Designing an antibody Fv against RecO

This site on RecO, a DNA repair protein from Verrucomicrobiota, poses a mixed chemical problem. Helices bearing small and hydrophobic side chains lie beside loops containing glycines and arginines, so a binder must cover nonpolar surface while accommodating charges and exposed backbone.

Target sequence: METTNAILLRKRKLSDTSLIISWCTDSLGTIETVAKGARRPKSAFAGKLDLFFEVEIQLKRSRKSSLHTLTEAVLRNPFGGIRENYLRTLTASYFVELIEISTAPEHPVPELFHLLQRAFGFLDAHDADRRAVRHFESELARLAGVHDTAMLKSDPAAALGALFGRLPRGRAELLKALV

Starting Fv: VH: QVQLVQSGAEVKKPGSSVKVSCKASGGSLSEQTLSWVRQAPGQGLEWMGWIYPSQGAPNYAQKFQGRVIITADESSNTAYMELNSLKSEDTAVYYCAKREDDYSGYKRRNYLSGFNIWGQGTMVTVSS VL: DIVLTQTPLSLPVSLGDQASISCRSSQSLKSPLGFIFLHWYLQKPGQSPKLLIYKVSIRFSGVPDRFSGSGSGTDFTLKISRVEAEDLGVYFCSQLGANLPITFGAGTKLELK

The two are predicted to dock like this:
């Protein structure tokens, strides 16, 4: 049994009763868990598992696979302000995609969790803008090991694209919509 | 499946330039990097640089900085590599190559394949 | 630049043999975010390279399970459990560290005795 703070990145159907949840965690890296029975009307997980939620989770590791079992969830912060604005939601989704392209599964990087936590805290309270996007990109590139400080300041997205071979598909449309 | 088709072989004199094209079909170049890699006869592979077409900013290996120009035209879905001031040691097969991500059902996305899509190669011969 | 040293440069085999190819990096390839971008390619005469293994140990789609990759840090190995005729050619390792450029090993020629 392991416990960690986590942010919900994605949820997907596994079956009529269960979900697969992708998490960014402060101590276990990025992980996936099955939430058994989470789709049932009387689920113990009701109200605790949605995109961008910060949740304290307990899980049981699988010995056979990279898909673990979610055993408990305690909602810590829903970041409800993100859902009140379409551009905040798009920006949060973009940050999630950046995390997904830049991380190895189950590799702990607490600083990455804290970056995402701060970014969602900002989007909870403020409208997204291009400056916030560029800042997140710059901090992510630094955490990925980019040493060129001029590139980090002027074009952090190019640094990320060079390192990981792509950027999330929605970036161009997001930037057009942001002022 | 994305395919990359390159322009035909070229014979060039020292001091001249060559421009090799790489046209994509079955998918867009715009949202992923495309690299140029060369291979001298009987030698290994050498990365020259890449471009991220939607960002428009190429990045070059230091050895080629100042001699290579990598561009892309999104409307024709074609990338280009121009190498200037050719020398006999630039005789090589020039490849374009890119990554195409592999997605699996219940597994987390796998964003980081190596070069899984290659052009057929373009032989450039530099001789007097 | 990161240098990749492959051994052996030539590996004569009989069909059905096990083959093992080494790639050593001049510095650690482990990124701060936990990726190791070490890949293996096969190039047959007159053909473009083909991706076999990416991120040390992951077989690319359609690659037979007789191919396996392993390693960490600076030392990496490609193994072929039972060599078939279609496996003959030159094998390259390749890396992308946190910074450019991308580099390749010099290659290992897998050939019949």
């Amino acid at each position: 049994m392991e416990t960690t703070n986590a942010i919900l990145l994605r949820k997907r159907k596994l079956s009529d009763t269960s979900l697969i949840i992708s998490w960014c965690t402060d101590s276990l890296g990025t992980i996936e868990t099955v939430a058994k029975g989470a789709r049932r009307p009387k689920s113990a997980f009701a109200g605790k598992l949605d995109l961008f939620f910060e949740v304290e989770i307990q899980l049981k590791r699988s010995r056979k696979s990279s898909l673990h079992t979610l055993t408990e969830a305690v909602l810590r912060n829903p970041f409800g302000g993100i859902r009140e604005n379409y551009l905040r939601t798009l920006t949060a989704s973009y940050f999630v995609e950046l995390i997904e392209i830049s991380t190895a599964p189950e590799h702990p990087v607490p600083e990455l969790f804290h970056l995402l936590q701060r970014a969602f805290g900002f989007l909870d309270a403020h409208d997204a803008d291009r400056r916030a996007v560029r800042h997140f990109e710059s901090e992510l590139a630094r955490l990925a090991g980019v040493h060129d400080t001029a590139m980090l300041k002027s074009d952090p997205a190019a640094a990320l694209g060079a390192l990981f071979g792509r950027l999330p598909r929605g970036r161009a449309e997001l930037l057009k919509a942001l002022v | 499946q994305v395919q990359l088709v390159q322009s035909g072989a070229e014979v060039k004199k020292p001091g001249s330039s060559v421009k090799v094209s790489c046209k994509a079909s079955g998918g867009s170049l715009s949202e992923q990097t495309l690299s140029w890699v060369r291979q001298a006869p009987g030698q290994g592979l050498e990365w020259m640089g890449w471009i991220y077409p939607s960002q428009g900013a190429p990045n070059y290996a230091q050895k080629f900085q100042g001699r290579v120009i990598i561009t892309a035209d999104e409307s024709s879905n074609t990338a280009y590599m121009e190498l200037n001031s050719l020398k006999s040691e630039d005789t090589a097969v020039y490849y374009c190559a890119k990554r195409e991500d592999d997605y699996s059902g219940y597994k987390r996305r796998n964003y980081l394949s190596g070069f899984n899509i290659w052009g057929q190669g373009t032989m450039v011969t530099v001789s007097s | 630049d990161i240098v990749l040293t492959q051994t052996p440069l030539s590996l004569p085999v009989s069909l059905g043999d096990q083959a093992s190819i080494s790639c050593r990096s001049s510095q650690s390839l482990k990124s701060p975010l936990g990726f190791i971008f070490l890949h293996w390619y096969l190039q047959k005469p007159g053909q473009s390279p083909k991706l076999l293994i990416y991120k040390v140990s992951i077989r690319f789609s359609g690659v037979p399970d007789r191919f396996s990759g392993s390693g960490s840090g600076t030392d990496f190995t490609l193994k072929i459990s039972r060599v078939e005729a279609e496996d003959l050619g030159v094998y390259f390792c390749s890396q992308l560290g946190a910074n450019l450029p991308i580099t390749f090993g010099a290659g290992t020629k897998l050939e019949l005795k």

The structures and outcomes here all come from a structural model and are unverified predictions. HC and LC mark the binder's heavy and light chains, each numbered sequentially, and residues without either label belong to the target. Each trial alters the parent sequence, the best design so far, and is judged against it.

The first trial changes HC Thr33 to Arg in CDR-H1, where the threonine grazes Gly161 and Gly165. This is predicted to make binding weaker, and the change is dropped. No reliable pose emerges, but a long, charged side chain may be hard to fit so close to the target's backbone.

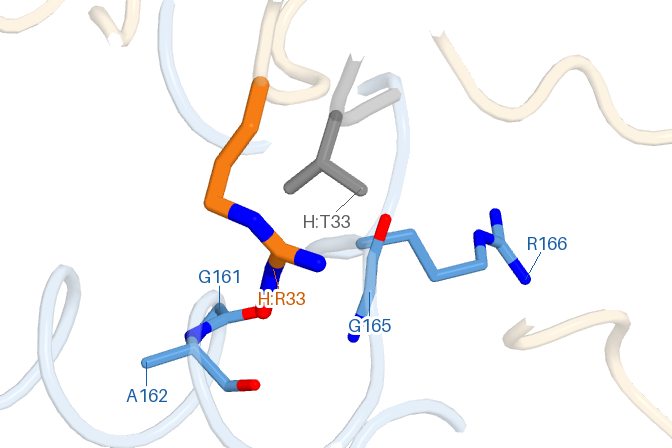
HC Thr33 to Arg near Gly161, Ala162, Gly165 and Arg166, with the old side chain gray, the new one orange and the target blue. Dashes in these pictures mark polar contacts in a single prediction; only those that persist from model to model count as bonds in the text.

In CDR-H2, HC Gln55 rests against Leu167. After changing HC Gln55 to Leu, the binder is expected to hold the target more tightly, and the change is kept. The leucine lies on Ala157 and Ala158 instead, while HC Thr33 gains contact with Ala162. The alanine methyl groups probably suit a hydrocarbon better than a polar amide.

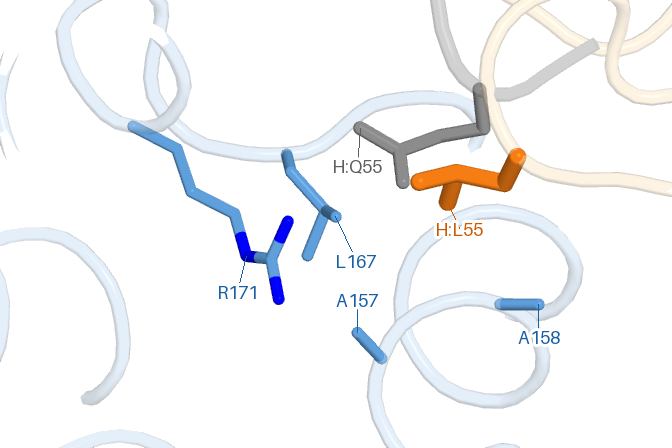
HC Gln55 to Leu, with Ala157, Ala158, Leu167 and Arg171.

Next comes LC Ala98 to Gly, at a CDR-L3 position with no consistent target contact in the parent sequence. Once this change is made, the modelled interaction is undermined, so alanine stays. The variant has no dependable pose to explain this, though glycine may leave the loop too flexible.

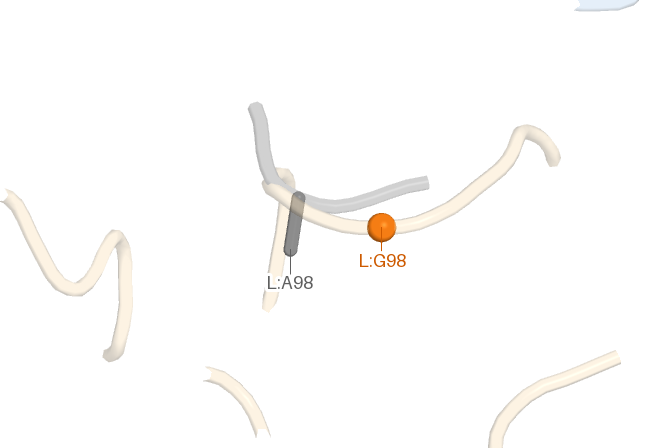
LC Ala98 to Gly, laid onto the earlier design's pose, with no target residue close enough to draw.

HC Tyr106, in CDR-H3, leans on Arg12. Changing HC Tyr106 to Gly leaves predicted binding about the same, and the parent sequence stands. Glycine makes no lasting contact, while HC Asn59 picks up Met151. The ring's contact with Arg12 seems dispensable.

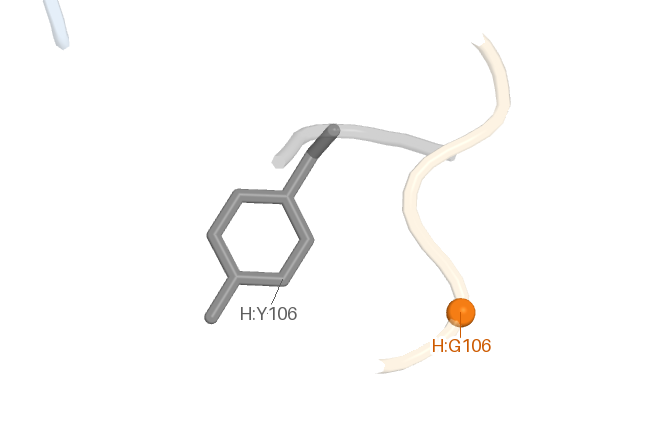
HC Tyr106 to Gly, with the old binder laid onto the new pose and no target residue close enough to draw.

The next trial changes LC Gly34 to Ser in CDR-L1, where the glycine brushes Ala104 and His107. The binder is predicted to hold on far more loosely, and glycine is retained. No reliable pose is found. The loop may need a backbone shape that favors glycine, or may have no room for a side chain.

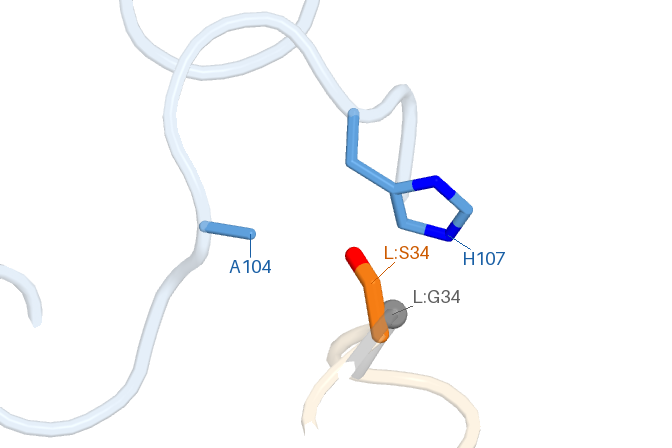
LC Gly34 to Ser, with Ala104 and His107.

LC Gly97, in CDR-L3, only just reaches Leu163. Once LC Gly97 is changed to Leu, the computed interaction is strengthened, and leucine is carried forward. It has no steady target contact itself. LC Asn99 now meets Val146, while HC Gln32 loses Arg166 and HC Thr33 loses Ala162. The benefit may be indirect, perhaps through a better-shaped loop.

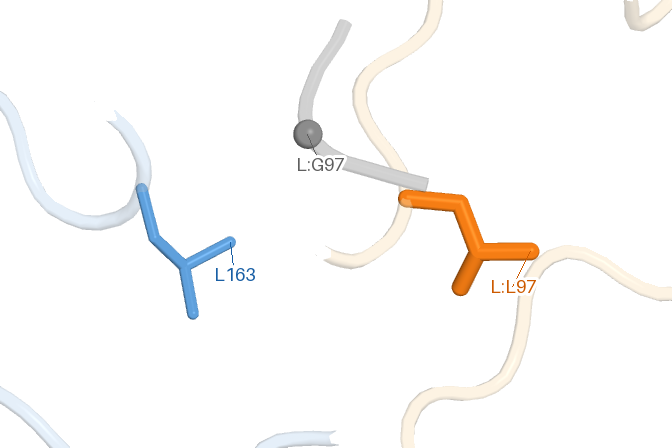
LC Gly97 to Leu, with Leu163.

Its neighbor, LC Leu96, sits against Leu163. Changing LC Leu96 to Tyr makes predicted binding much weaker, so leucine stays. Tyrosine still touches Leu163, but LC Pro32 and LC Ala98 both lose Gly145, and HC Arg109 is no longer near the like-charged Arg166. The rigid ring and its hydroxyl probably fit poorly and disturb the surrounding packing.

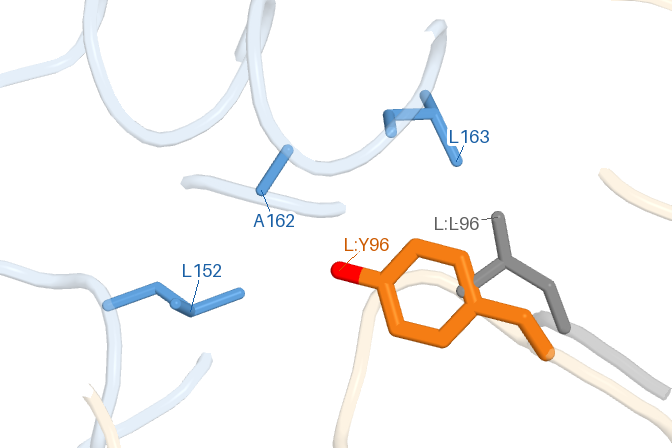
LC Leu96 to Tyr, with Leu152, Ala162 and Leu163.

In CDR-L1, LC Phe35 covers Ser102, Thr103, Ala104 and Phe164. After changing LC Phe35 to Asn, the binder is expected to grip more tightly, and the change joins the parent sequence. Asparagine hydrogen-bonds to the backbone of Ser102, LC Leu33 gains a backbone hydrogen bond with Ala104, and HC Arg109 is no longer close to Arg166. Pairing with the target's backbone seems worth more here than covering it with a ring.

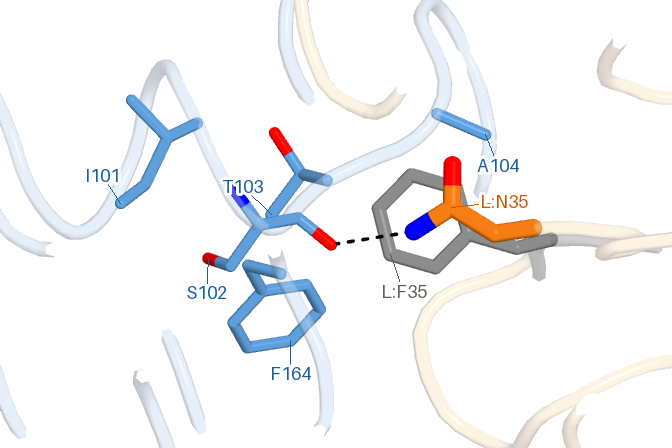
LC Phe35 to Asn, with Ile101, Ser102, Thr103, Ala104 and Phe164.

LC Ala98 now rests on Gly145, and this trial changes LC Ala98 to Trp. The modelled interaction is undermined, and the change is dropped. Tryptophan spreads over Ala144, Gly145, Val146 and Leu163 and hydrogen-bonds to the Gly145 backbone, but HC Thr33 loses its bond to the Gly161 backbone. The bulk may shift the binder's seating. Given the glycine result, a methyl group seems the best size of those tried.

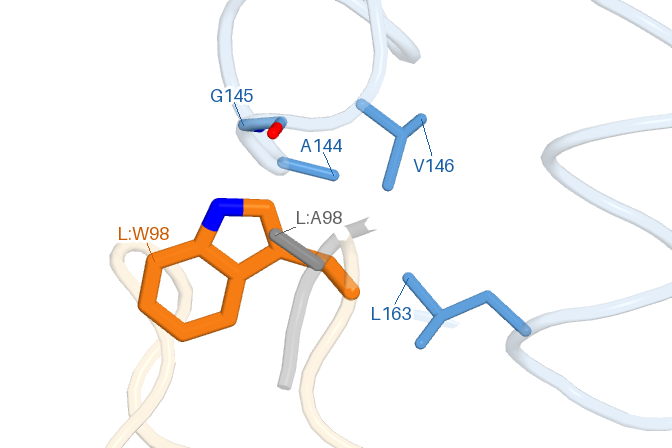
LC Ala98 to Trp, with Ala144, Gly145, Val146 and Leu163.

In the parent sequence, HC Thr33 touches Gly165 and hydrogen-bonds to the backbones of Gly161 and Gly165. Changing HC Thr33 to Pro makes little difference to predicted binding and is not adopted. Proline gives up the hydrogen bonds but lies against both glycines, so compact packing may offset the loss.

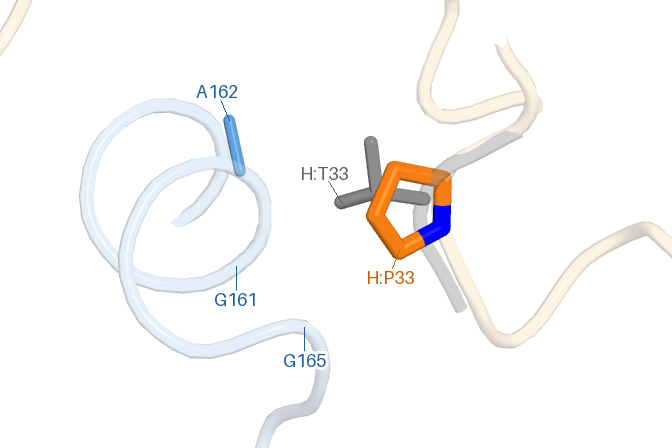
HC Thr33 to Pro, with Gly161, Ala162 and Gly165.

Another trial changes HC Thr33 to Ser, starting from the same contacts with Gly161 and Gly165. The binder is predicted to hold on more tightly, and serine is kept. It retains the backbone-to-backbone bond with Gly165, and its hydroxyl bonds to that residue's backbone in place of Gly161's. Shedding the methyl probably lets the hydroxyl settle better in a confined space.

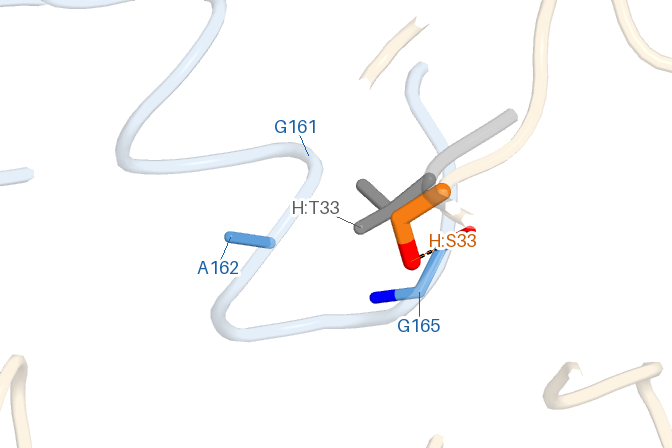
HC Thr33 to Ser, with Gly161, Ala162 and Gly165.

HC Tyr52, in CDR-H2, lies against Gly161, Arg166 and Leu167 and hydrogen-bonds to the Leu167 backbone. Once HC Tyr52 is changed to Asp, the computed interaction is severely undermined, so tyrosine stays. Aspartate finds no steady partner, even with Arg166 in the area. Some packing appears elsewhere, but HC Ser33 loses its backbone-to-backbone bond with Gly165, HC Arg99 its bond to Leu163, and HC Leu112 its contact with Phe164. The tyrosine likely anchors this whole stretch.

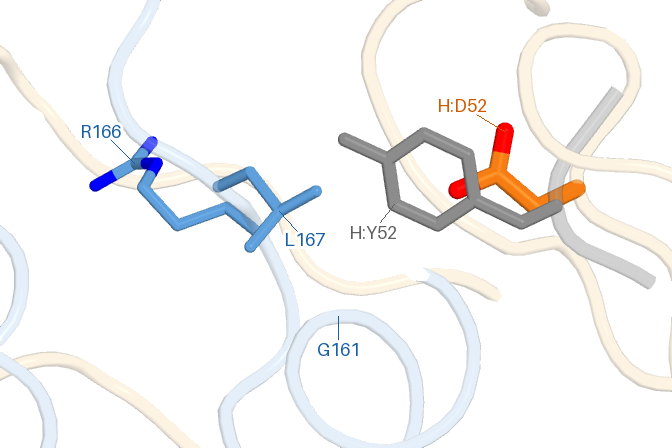
HC Tyr52 to Asp, with Gly161, Arg166 and Leu167.

LC Asn35 bonds to the Ser102 backbone and touches Ala104. Changing LC Asn35 to Leu is predicted to weaken binding, and asparagine is retained. Leucine covers Ser102, Thr103, Ala104 and Phe164, as phenylalanine did, without the hydrogen bond. Both hydrophobic residues trail asparagine, which suggests that the polar bond matters.

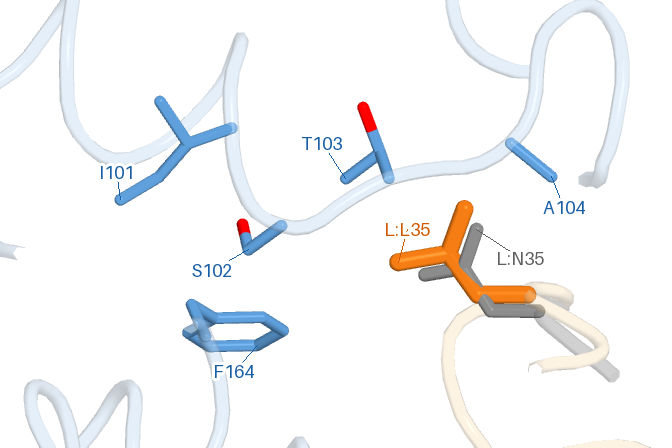
LC Asn35 to Leu, with Ile101, Ser102, Thr103, Ala104 and Phe164.

LC Leu33, in CDR-L1, nestles among Ser102, Val109, Leu143 and Ala144 and shares a backbone bond with Ala104. After changing LC Leu33 to Phe, the binder is expected to hold on more loosely, and the change is dropped. The ring keeps those contacts and adds Thr103, Leu112 and Leu140. Elsewhere, HC Arg99 gains Gly165 and LC Phe37 gains Leu163, but HC Leu112 loses Phe164. Phenylalanine may overfill a pocket that leucine already fits.

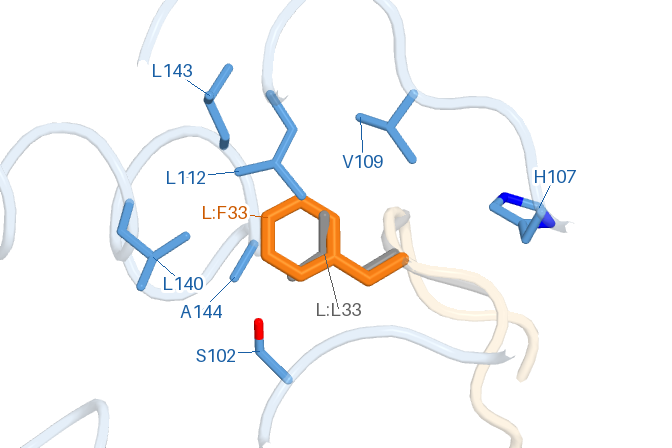
LC Leu33 to Phe, with Ser102, Val109, Leu112, Leu140, Leu143 and Ala144.

LC Gly34 still lightly touches Ala104 and His107. Once LC Gly34 is changed to Leu, the modelled interaction is greatly undermined, so glycine remains. Again no trustworthy pose results. A small polar residue and a larger nonpolar one both fare badly, pointing to a need for glycine itself.

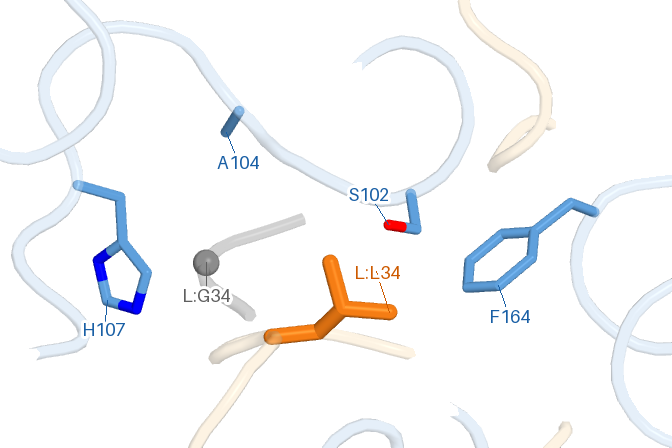
LC Gly34 to Leu, with Ser102, Ala104, His107 and Phe164.

The following trial changes LC Leu96 to Phe, again at the contact with Leu163. This makes predicted binding weaker, and leucine is kept. The ring still meets Leu163, and HC Arg99 gains Gly165, but HC Leu112 loses Phe164. An aromatic ring appears to fit poorly even without tyrosine's hydroxyl.

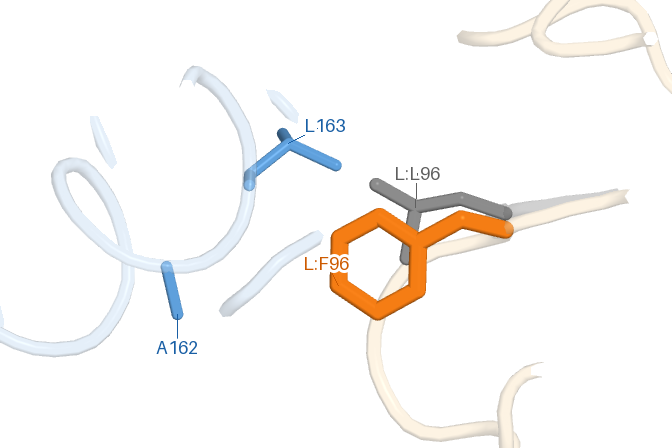
LC Leu96 to Phe, with Ala162 and Leu163.

HC Glu31, in CDR-H1, skims Arg166, Leu167 and Ala172. After changing HC Glu31 to Ser, the binder is predicted to hold on more loosely, so glutamate stays. Serine still grazes Arg166 and Leu167. Such faint contacts explain little, though the negative charge may help near the target's arginines.

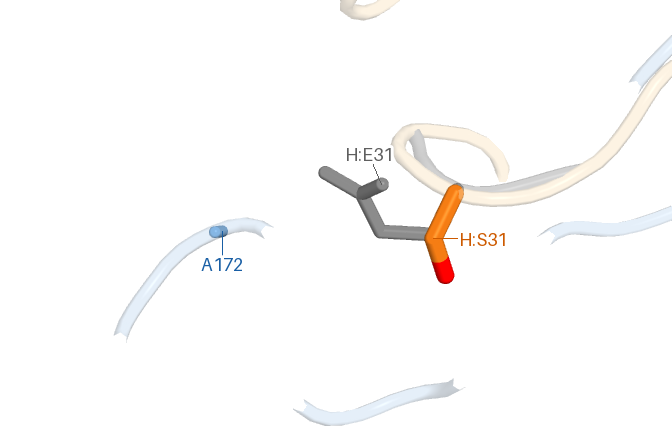
HC Glu31 to Ser, with Ala172.

The best design combines HC Thr33 to Ser, HC Gln55 to Leu, LC Phe35 to Asn and LC Gly97 to Leu. Its interface is modelled with confidence, and it is predicted to bind far better than the starting Fv.

Final Fv: VH: QVQLVQSGAEVKKPGSSVKVSCKASGGSLSEQSLSWVRQAPGQGLEWMGWIYPSLGAPNYAQKFQGRVIITADESSNTAYMELNSLKSEDTAVYYCAKREDDYSGYKRRNYLSGFNIWGQGTMVTVSS VL: DIVLTQTPLSLPVSLGDQASISCRSSQSLKSPLGNIFLHWYLQKPGQSPKLLIYKVSIRFSGVPDRFSGSGSGTDFTLKISRVEAEDLGVYFCSQLLANLPITFGAGTKLELK

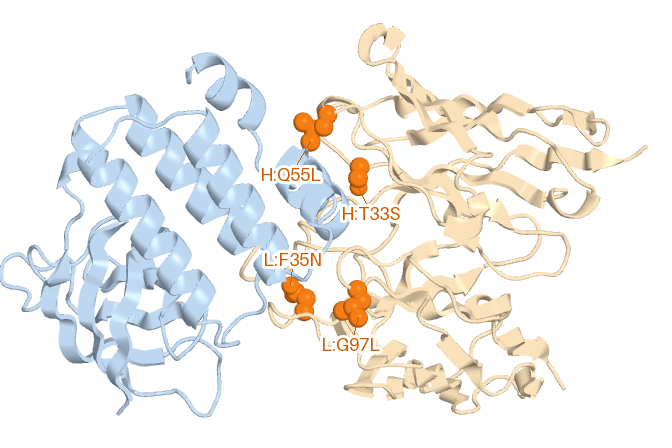
The whole final complex, with the target pale blue, the binder pale orange and side chains that differ from the start as orange spheres.

On this target, the predictions favor polar groups that meet exposed backbone: serine at HC 33 for Gly165, asparagine at LC 35 for Ser102, and tyrosine at HC 52, which bonds to Leu167 while covering Gly161 and Arg166. For nonpolar patches they favor leucine, at HC 55 on Ala157 and Ala158, at LC 33 among Val109, Leu143 and Ala144, and at LC 96 on Leu163. They also favor glycine at LC 34, alanine at LC 98, glutamate at HC 31 and, probably indirectly, leucine at LC 97. HC Asp101 forms a salt bridge with Arg166, and HC Arg109 sits near the like charges of Arg10, Arg166 and Arg169, but neither position is tested.

The predictions disfavor aromatic rings at LC 33, 96 and 98, hydrophobic residues at LC 35, arginine at HC 33 and, most sharply, replacing LC Gly34 or putting aspartate at HC 52 or tyrosine at LC 96. Here a close fit and well-paired backbone appear to matter more than touching additional surface.